Target, a GNAT family acetyltransferase from Curtobacterium: MIFETERPGAGRADAIVRAYLTEVASRWYGRAATSAEVDRAMLDEPFDDLQGDSGLFVVAVDGGAAIACAGVRFVRDVGELTKVFTLPEHRGRGIGSALLRHVEGRCRARGITSLRLDTRAELVEACALYERLRFVRVAPFNADPYSDRWYAKPLRGA

Starting design, an 82-residue minibinder: SPDFIDEEYLDEAMELIGPDPESLYEIFSVLLRGLKEEFKEVIETGSEEEVEEFYEEYKIQKKVLEKRLKKLEKEIEEKRKQ

The predicted pose of the binder on its target:
Amino acid sequence: MIFETERPGAGRADAIVRAYLTEVASRWYGRAATSAEVDRAMLDEPFDDLQGDSGLFVVAVDGGAAIACAGVRFVRDVGELTKVFTLPEHRGRGIGSALLRHVEGRCRARGITSLRLDTRAELVEACALYERLRFVRVAPFNADPYSDRWYAKPLRGA
Amino acid sequence: SPDFIDEEYLDEAMELIGPDPESLYEIFSVLLRGLKEEFKEVIETGSEEEVEEFYEEYKIQKKVLEKRLKKLEKEIEEKRKQ
């Protein structure tokens, strides 16, 4: 298993983000999302800014396929985590933790001084992952209508 | 390690959380529980050397957290007397 920077729009990036949006949409609807609903979500939640000076998108690769991903949007010296996802069949192996620690190192190298994210409390596995990685609950920093939980973490130098 | 919990880390975390001692107490209690759970995993899966190295850092971090939690308990108690 290796971690690779991936361009939004690349086949592996689009494949894992589609899997992510399928899970998020299915949990939101309380049923399996249709492919049309996922297609709409892909158009409504573009991630092409997660590259270059505006962001970063990283995949965990096993056997040539992406099995996990994490994105970061850079807002001044703050990194906003998004699209943190591990394929269900690859969970419980510490992949999410390893991927986020890799991303933290990339953010430190770019002078990012803190990370933040918003999520839903019902995503209990994700919340547990963030708390294990020393993220702390914070007051809302945005008005996203689909979020009810906000986390942040100071990034300290090596 | 960059995630080492010392007084400076807690001060930086407090800047993100805010100054309310009840909120800080709850959140730092979650950090302490997470540290204890992490040590338990290291004991169950790690080599003797890994356990020993983790334990030395664990003791320091635990003391820092417990000290801050005791300070916060006093602040909460003083606030309730007002």
């Amino acid at each position: 298993m290796i971690f690779e920077t991936e361009r939004p729009g690349a086949g592996r990036a689009d494949a894992i983000v589609r899997a992510y949006l399928t899970e998020v949409a299915s949990r939101w609807y309380g049923r399996a999302a249709t492919s049309a609903e996922v297609d709409r979500a892909m158009l409504d939640e573009p991630f092409d800014d997660l590259q270059g000076d505006s962001g970063l998108f990283v995949v965990a690769v096993d056997g040539g396929a992406a099995i996990a991903c994490a994105g970061v949007r850079f807002v001044r010296d703050v990194g906003e985590l998004t699209k943190v996802f591990t394929l269900p069949e690859h969970r419980g192996r510490g992949i999410g933790s390893a991927l986020l620690r890799h991303v933290e190192g990339r953010c430190r190298a770019r002078g990012i001084t803190s990370l933040r994210l918003d999520t839903r409390a019902e995503l209990v596995e994700a919340c547990a992952l963030y708390e294990r990685l020393r993220f702390v609950r914070v007051a809302p920093f945005n008005a996203d209508p689909y979020s009810d939980r906000w986390y942040a973490k100071p990034l300290r130098g090596a | 390690s960059p995630d080492f919990i010392d007084e400076e880390y807690l001060d930086e975390a407090m800047e993100l959380i805010g100054p309310d001692p009840e909120s800080l107490y709850e959140i730092f209690s979650v950090l302490l529980r997470g540290l204890k759970e992490e040590f338990k995993e290291v004991i169950e899966t790690g080599s003797e050397e890994e356990v020993e190295e983790f334990y030395e850092e664990y003791k320091i971090q635990k003391k820092v957290l417990e000290k801050r939690l005791k300070k916060l308990e006093k602040e909460i108690e003083e606030k309730r007397k007002q």

The site centres on target loop residues R134, V136 and R137, the strand segment from A152 to P154, and R156 just beyond it. This surface combines nonpolar patches with basic side chains. The binder meets it with an acidic N-terminal loop and helices 1 and 2.

Each round tests one binder mutation against the parent, the best design so far. All structures and binding effects here are computed estimates, which only experiments could confirm.

## Round 1: L35P

L35P, in helix 2, is expected to hurt badly. Binder L35 only grazes target R134, yet the proline variant has no reliable bound pose. Proline lacks the amide hydrogen that a helix needs, so distortion of helix 2 is a likelier cause than the lost contact.

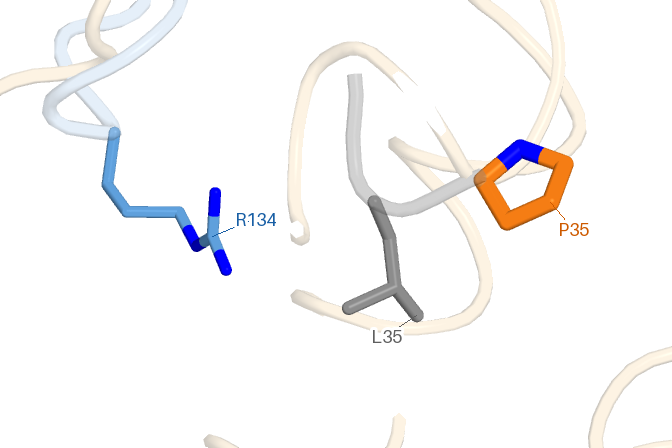
L35P overlaid on the parent's pose near target R134, with the old side chain gray, the new one orange and target residues blue. Here and below, any dashes link polar atoms that lie close in one sampled model; some don't hold up in repeat predictions, and the text doesn't count them.

## Round 2: L16W

L16W, in helix 1, performs about level with the parent in silico and is not kept. Leucine rests on target A152, K153 and P154. Tryptophan keeps these contacts, reaches target S114 and V138, and forms a backbone-to-backbone hydrogen bond with target A139. There appears to be room for a large ring, but the wider footprint brings no predicted gain.

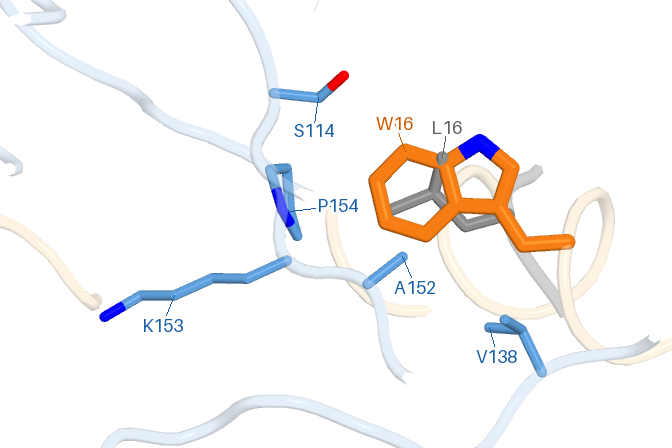
L16W with target S114, V138, A152, K153 and P154.

## Round 3: E8D

Shortening a helix 1 acid with E8D is expected to make little difference, and the parent stays. Glutamate forms a salt bridge with target R156, which aspartate hardly reaches. That bridge seems dispensable, perhaps because binder D6 also pairs with the same arginine.

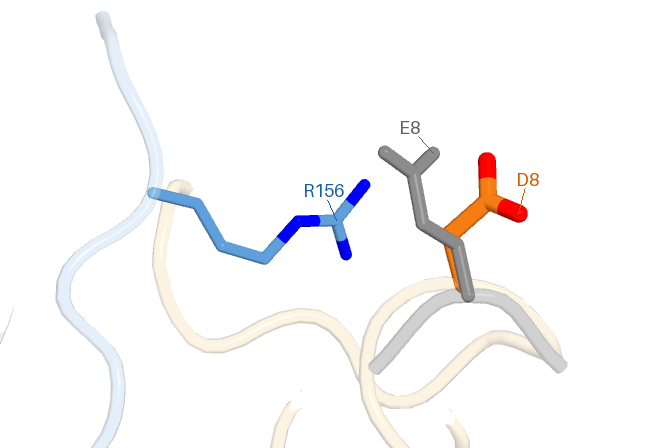
E8D beside target R156.

## Round 4: Y9F

Y9F, in helix 1, outperforms the parent in silico. Tyrosine lies against target P154 and R156 and hydrogen-bonds to the backbone of target R134. Phenylalanine gives up that bond but packs against all of these residues, while binder D3 gains a backbone hydrogen bond to target R134. Removing the hydroxyl may let the ring settle more snugly. Y9F is carried forward.

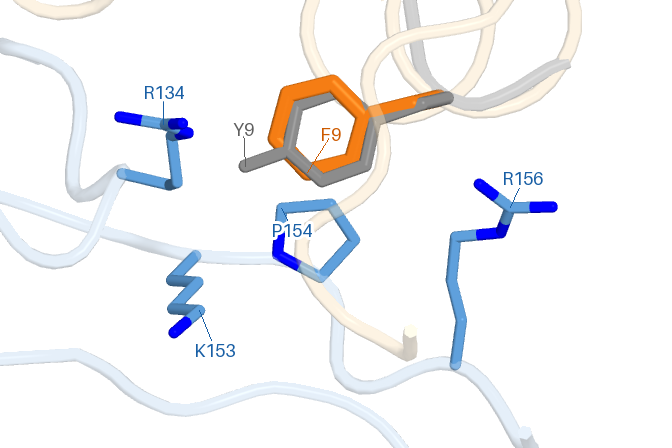
Y9F among target R134, K153, P154 and R156.

## Round 5: L31R

With L31R in helix 2, the design underperforms by a wide margin in silico. Leucine covers target V136 and R134, whereas the arginine variant cannot be placed with confidence. A positive charge is probably a poor match for a nonpolar contact beside a target arginine.

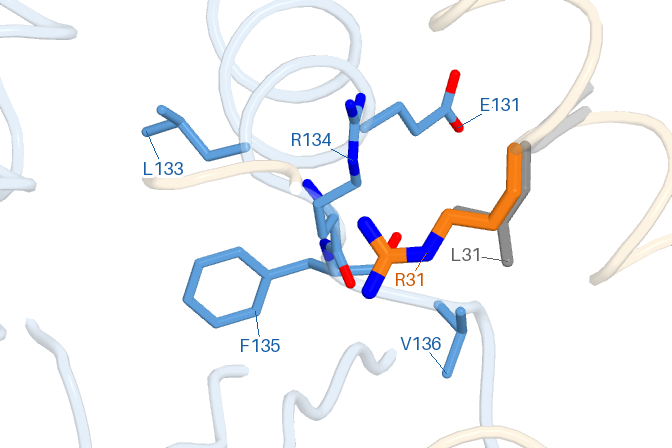
L31R superimposed on the parent's pose, with target E131 and L133 through V136.

## Round 6: D6P

D6P, in the N-terminal loop, is expected to hurt severely. Aspartate forms a salt bridge with target R156, and no dependable complex emerges with proline. The mutation both removes a charge and restricts the backbone, so either could be responsible.

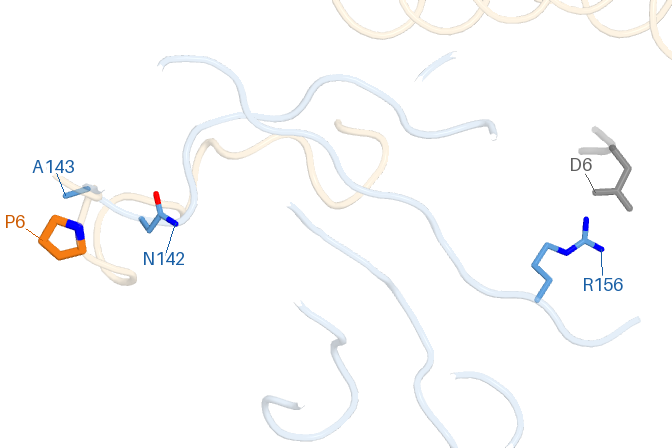
D6P laid onto the parent's pose, with target N142, A143 and R156.

## Round 7: F9M

In silico, F9M greatly underperforms the parent. The helix 1 phenylalanine sits against target R134, P154 and R156, while methionine leaves the binding mode uncertain. Since tyrosine also supports a bound pose, the position seems to need a flat aromatic ring, which a flexible hydrophobic chain cannot replace.

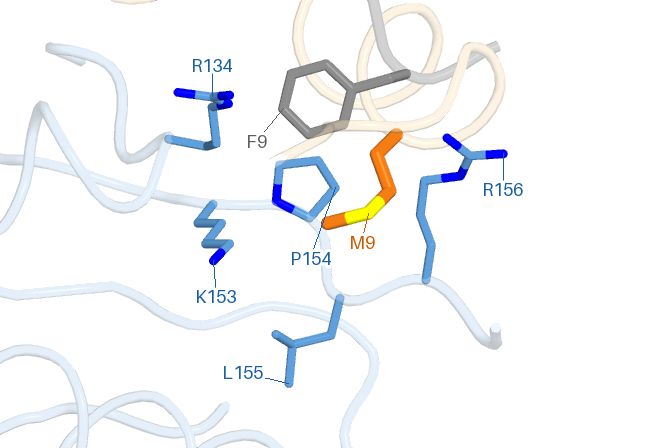
F9M overlaid on the parent's pose, with target R134 and K153 through R156.

## Round 8: L16I

The helix 1 mutation L16I is expected to hurt a great deal. Isoleucine retains target P154 and picks up V138, but loses A152 and K153. Leucine and tryptophan both cover that stretch of strand, which suggests that it matters. Branching close to the backbone may limit isoleucine's reach and also suit the helix less well.

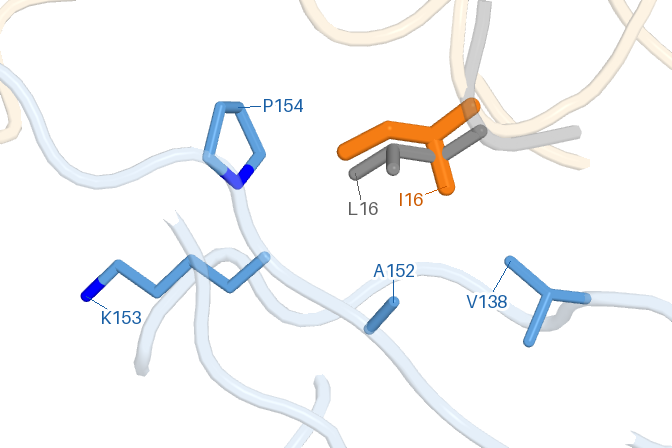
L16I with target V138, A152, K153 and P154.

## Round 9: L31G

L31G underperforms heavily in silico. Glycine removes the side chain that lies on target R134 and V136, and no convincing pose remains. It may also loosen helix 2. Together with L31R, this points to a need for nonpolar bulk at binder position 31.

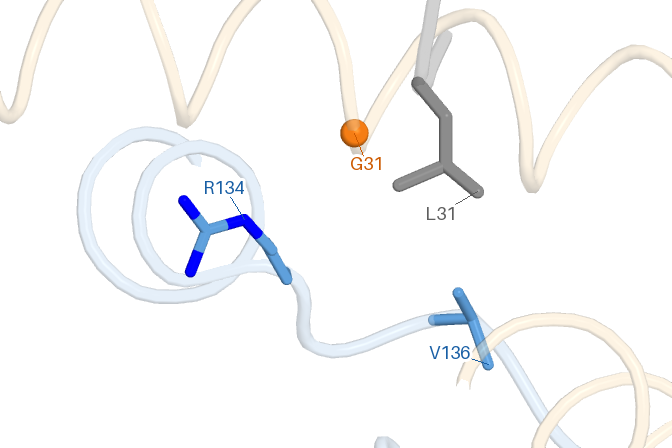
L31G with target R134 and V136.

## Round 10: E8W

E8W, in helix 1, is expected to hurt substantially. Tryptophan trades the salt bridge to target R156 for packing on target P154, L155 and R156. Meanwhile, binder D3 and F4 lose their backbone hydrogen bonds to target R134 and R156 respectively, and binder F9 loses contact with R156. Because E8D gives up the bridge at no clear cost, disruption by the bulky ring is the likelier explanation.

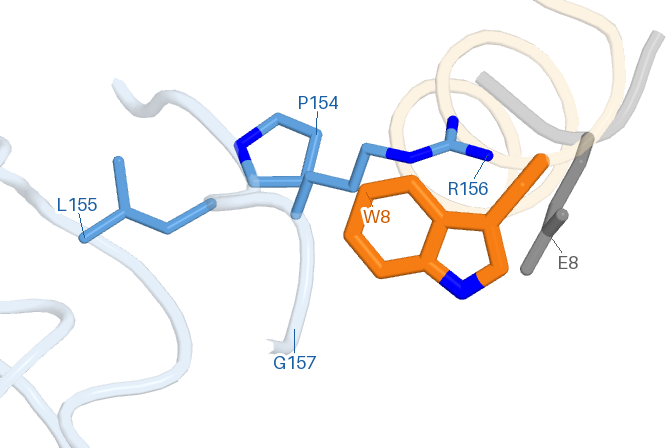
E8W alongside target P154, L155, R156 and G157.

## Round 11: D6W

The loop mutation D6W underperforms sharply in silico. With tryptophan replacing the aspartate that pairs with target R156, the binder has no trustworthy placement. Proline and tryptophan are very different yet fare alike, suggesting that the small acidic side chain itself is valuable, whether for charge pairing or for loop shape.

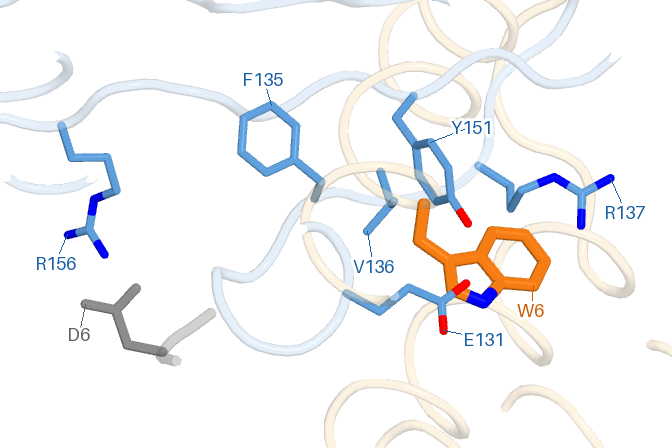
D6W superimposed on the parent's pose, with target residues including E131, V136, Y151 and R156.

## Round 12: I27Q

I27Q, in helix 2, is expected to help. Glutamine preserves isoleucine's packing on target V136 and R137 and adds a hydrogen bond to the R137 backbone. Its methylene groups can supply nonpolar contact while its amide meets a polar group of the target loop, which plausibly explains the gain. The parent becomes Y9F+I27Q.

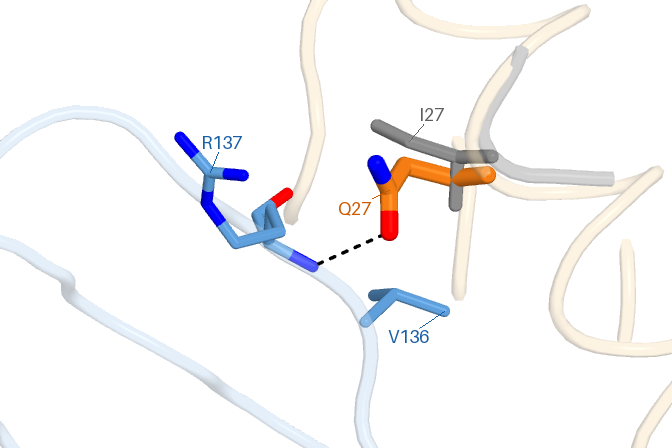
I27Q against target V136 and R137.

## Round 13: I76V

I76V, in helix 3, underperforms the parent in silico. Neither side chain makes lasting contact with the target, and elsewhere binder R33 gains a salt bridge with target E131. The contacts do not explain the decline.

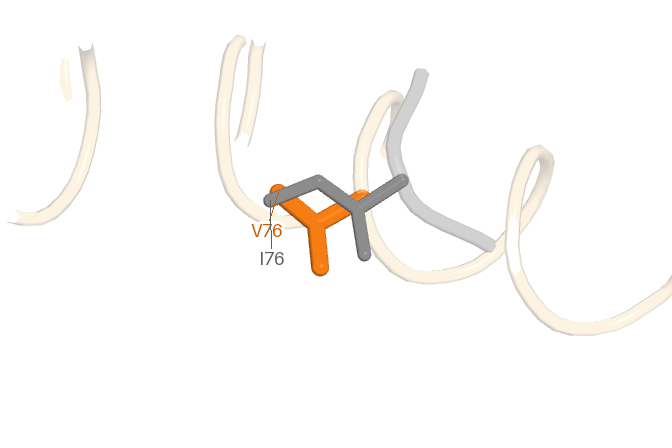
I76V, with no target residue near enough to be drawn.

## Round 14: I17W

I17W, in helix 1, is expected neither to help nor to hurt, and is not kept. Both side chains lie on target V136, but other contacts rearrange. Target R156 loses its bonds to binder F4 and D6 and engages binder P2 and E12 instead, while the salt bridge from binder D3 to target R108 disappears. These gains and losses may roughly cancel.

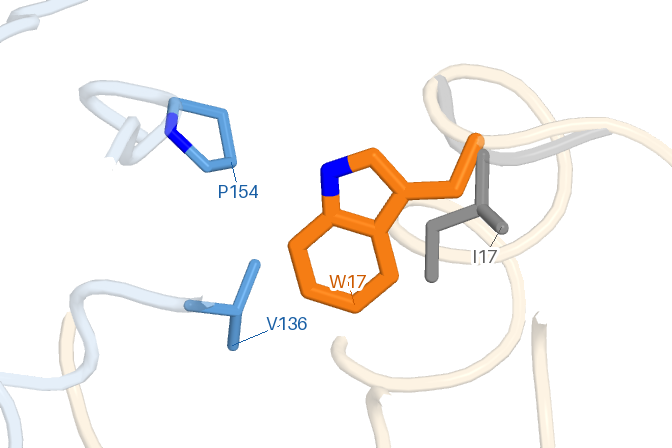
I17W near target V136 and P154, with the parent laid onto the variant's pose.

## Round 15: I17E

Placing an acid in helix 1 with I17E is expected to hurt greatly. Isoleucine contacts target V136, and the glutamate variant yields no credible pose. Since tryptophan is tolerated, this spot seems to require nonpolar character more than an exact shape, despite the basic target residues nearby.

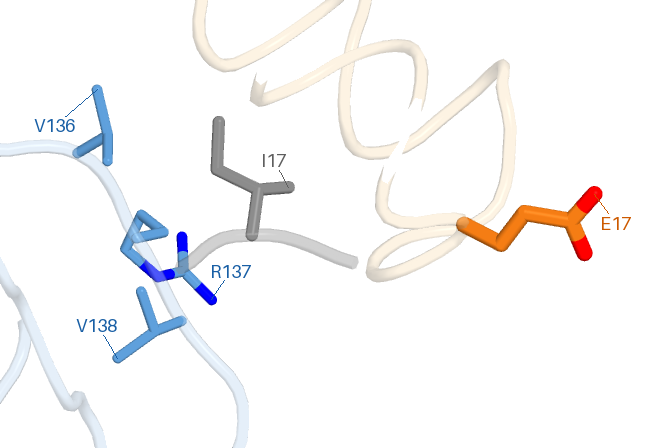
I17E overlaid on the parent's pose, with target V136, R137 and V138.

## Round 16: E8Y

E8Y underperforms in silico. Tyrosine gives up the salt bridge from helix 1 to target R156 and only brushes that arginine. Aspartate has similarly little contact but no clear penalty, so keeping a negative charge nearby, avoiding a large ring, or both may be what counts.

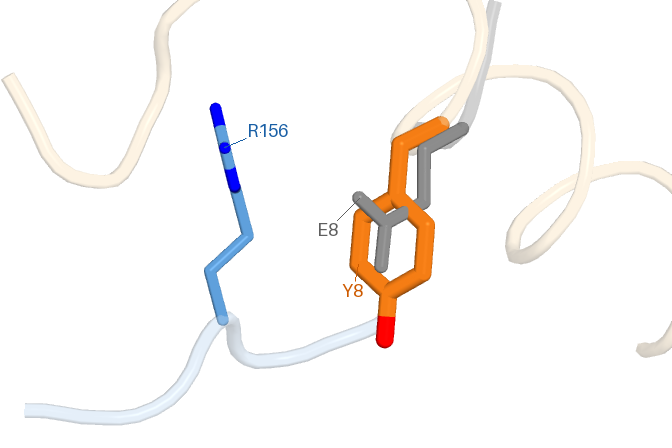
E8Y beside target R156.

## Round 17: D3Y

D3Y, in the N-terminal loop, is expected to hurt. In the parent, aspartate forms salt bridges with target R101, R108 and K153, although it lies near the like-charged E104. Tyrosine packs on target R101, E104 and R134 and hydrogen-bonds to E104, but the bridges vanish, as does binder F4's backbone hydrogen bond to target R156. Charge pairing in this basic cluster appears to be worth more than the ring's new contacts.

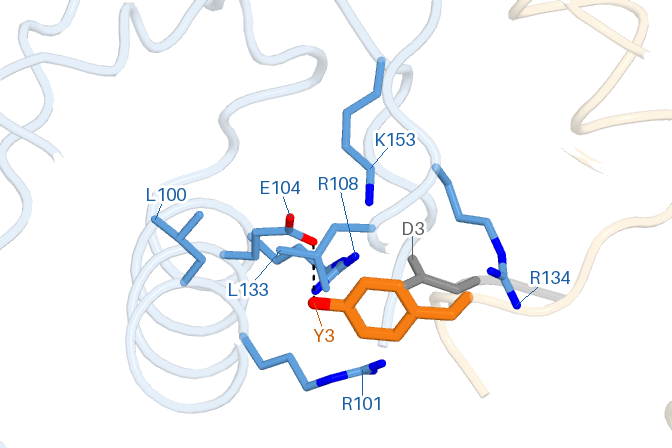
D3Y among target residues including R101, E104, R108, R134 and K153.

## Round 18: G34V

With G34V in helix 2, the design outperforms the parent in silico. Glycine scarcely meets target R134, whereas valine packs on E131 and R132 of a target helix. Binder R33 gains a salt bridge with target E131, binder E41 gains one with target R132, and binder E38 packs on R132. The backbone hydrogen bond from binder D3 to target R134 is lost. Valine probably fills a gap and helps helix 2 lie along more of the target. G34V is kept.

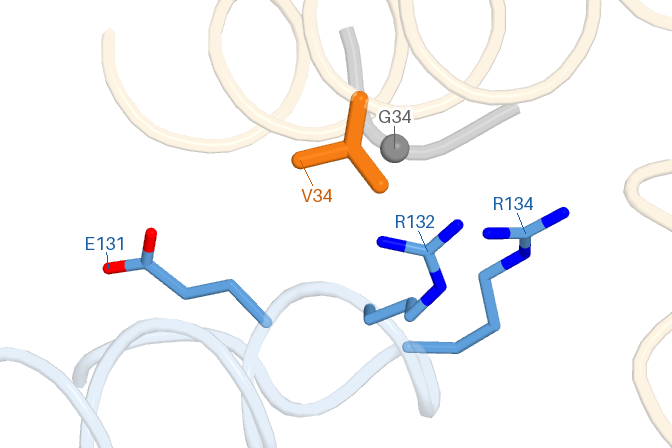
G34V with target E131, R132 and R134.

## The resulting design

The best design is Y9F+I27Q+G34V. It far outperforms the starting design in silico, and its interface is predicted with confidence.

Final sequence: SPDFIDEEFLDEAMELIGPDPESLYEQFSVLLRVLKEEFKEVIETGSEEEVEEFYEEYKIQKKVLEKRLKKLEKEIEEKRKQ

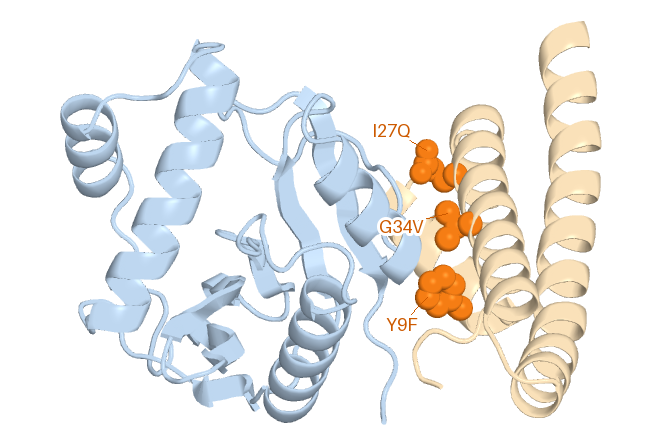
The whole final complex, with the target pale blue, the binder pale orange and the side chains of Y9F+I27Q+G34V as orange spheres.

## What this target wants from a binder

The predictions favor a nonpolar core over target R134, V136 and the strand from A152 to P154. Binder position 9 does best with an aromatic ring, with phenylalanine ahead of tyrosine and far ahead of methionine. Position 16 accepts leucine or tryptophan, which both span the strand, but not isoleucine. Position 17 takes a hydrophobic residue, either isoleucine or tryptophan, and position 31 favors leucine.

Around that core, they favor acids facing the target's basic residues: aspartate at binder positions 3 and 6, and either aspartate or glutamate at 8. Along helix 2, glutamine at 27 adds a hydrogen bond to the target backbone without sacrificing packing, and valine at 34 extends the interface to target E131 and R132.

The predictions argue against an acid at binder position 17, arginine or glycine at 31, proline at 6 or 35, and aromatic rings in place of the acids at 3, 6 and 8. New contacts alone do not ensure a predicted gain, and the mutations expected to help all add them while preserving the packing already made at that position.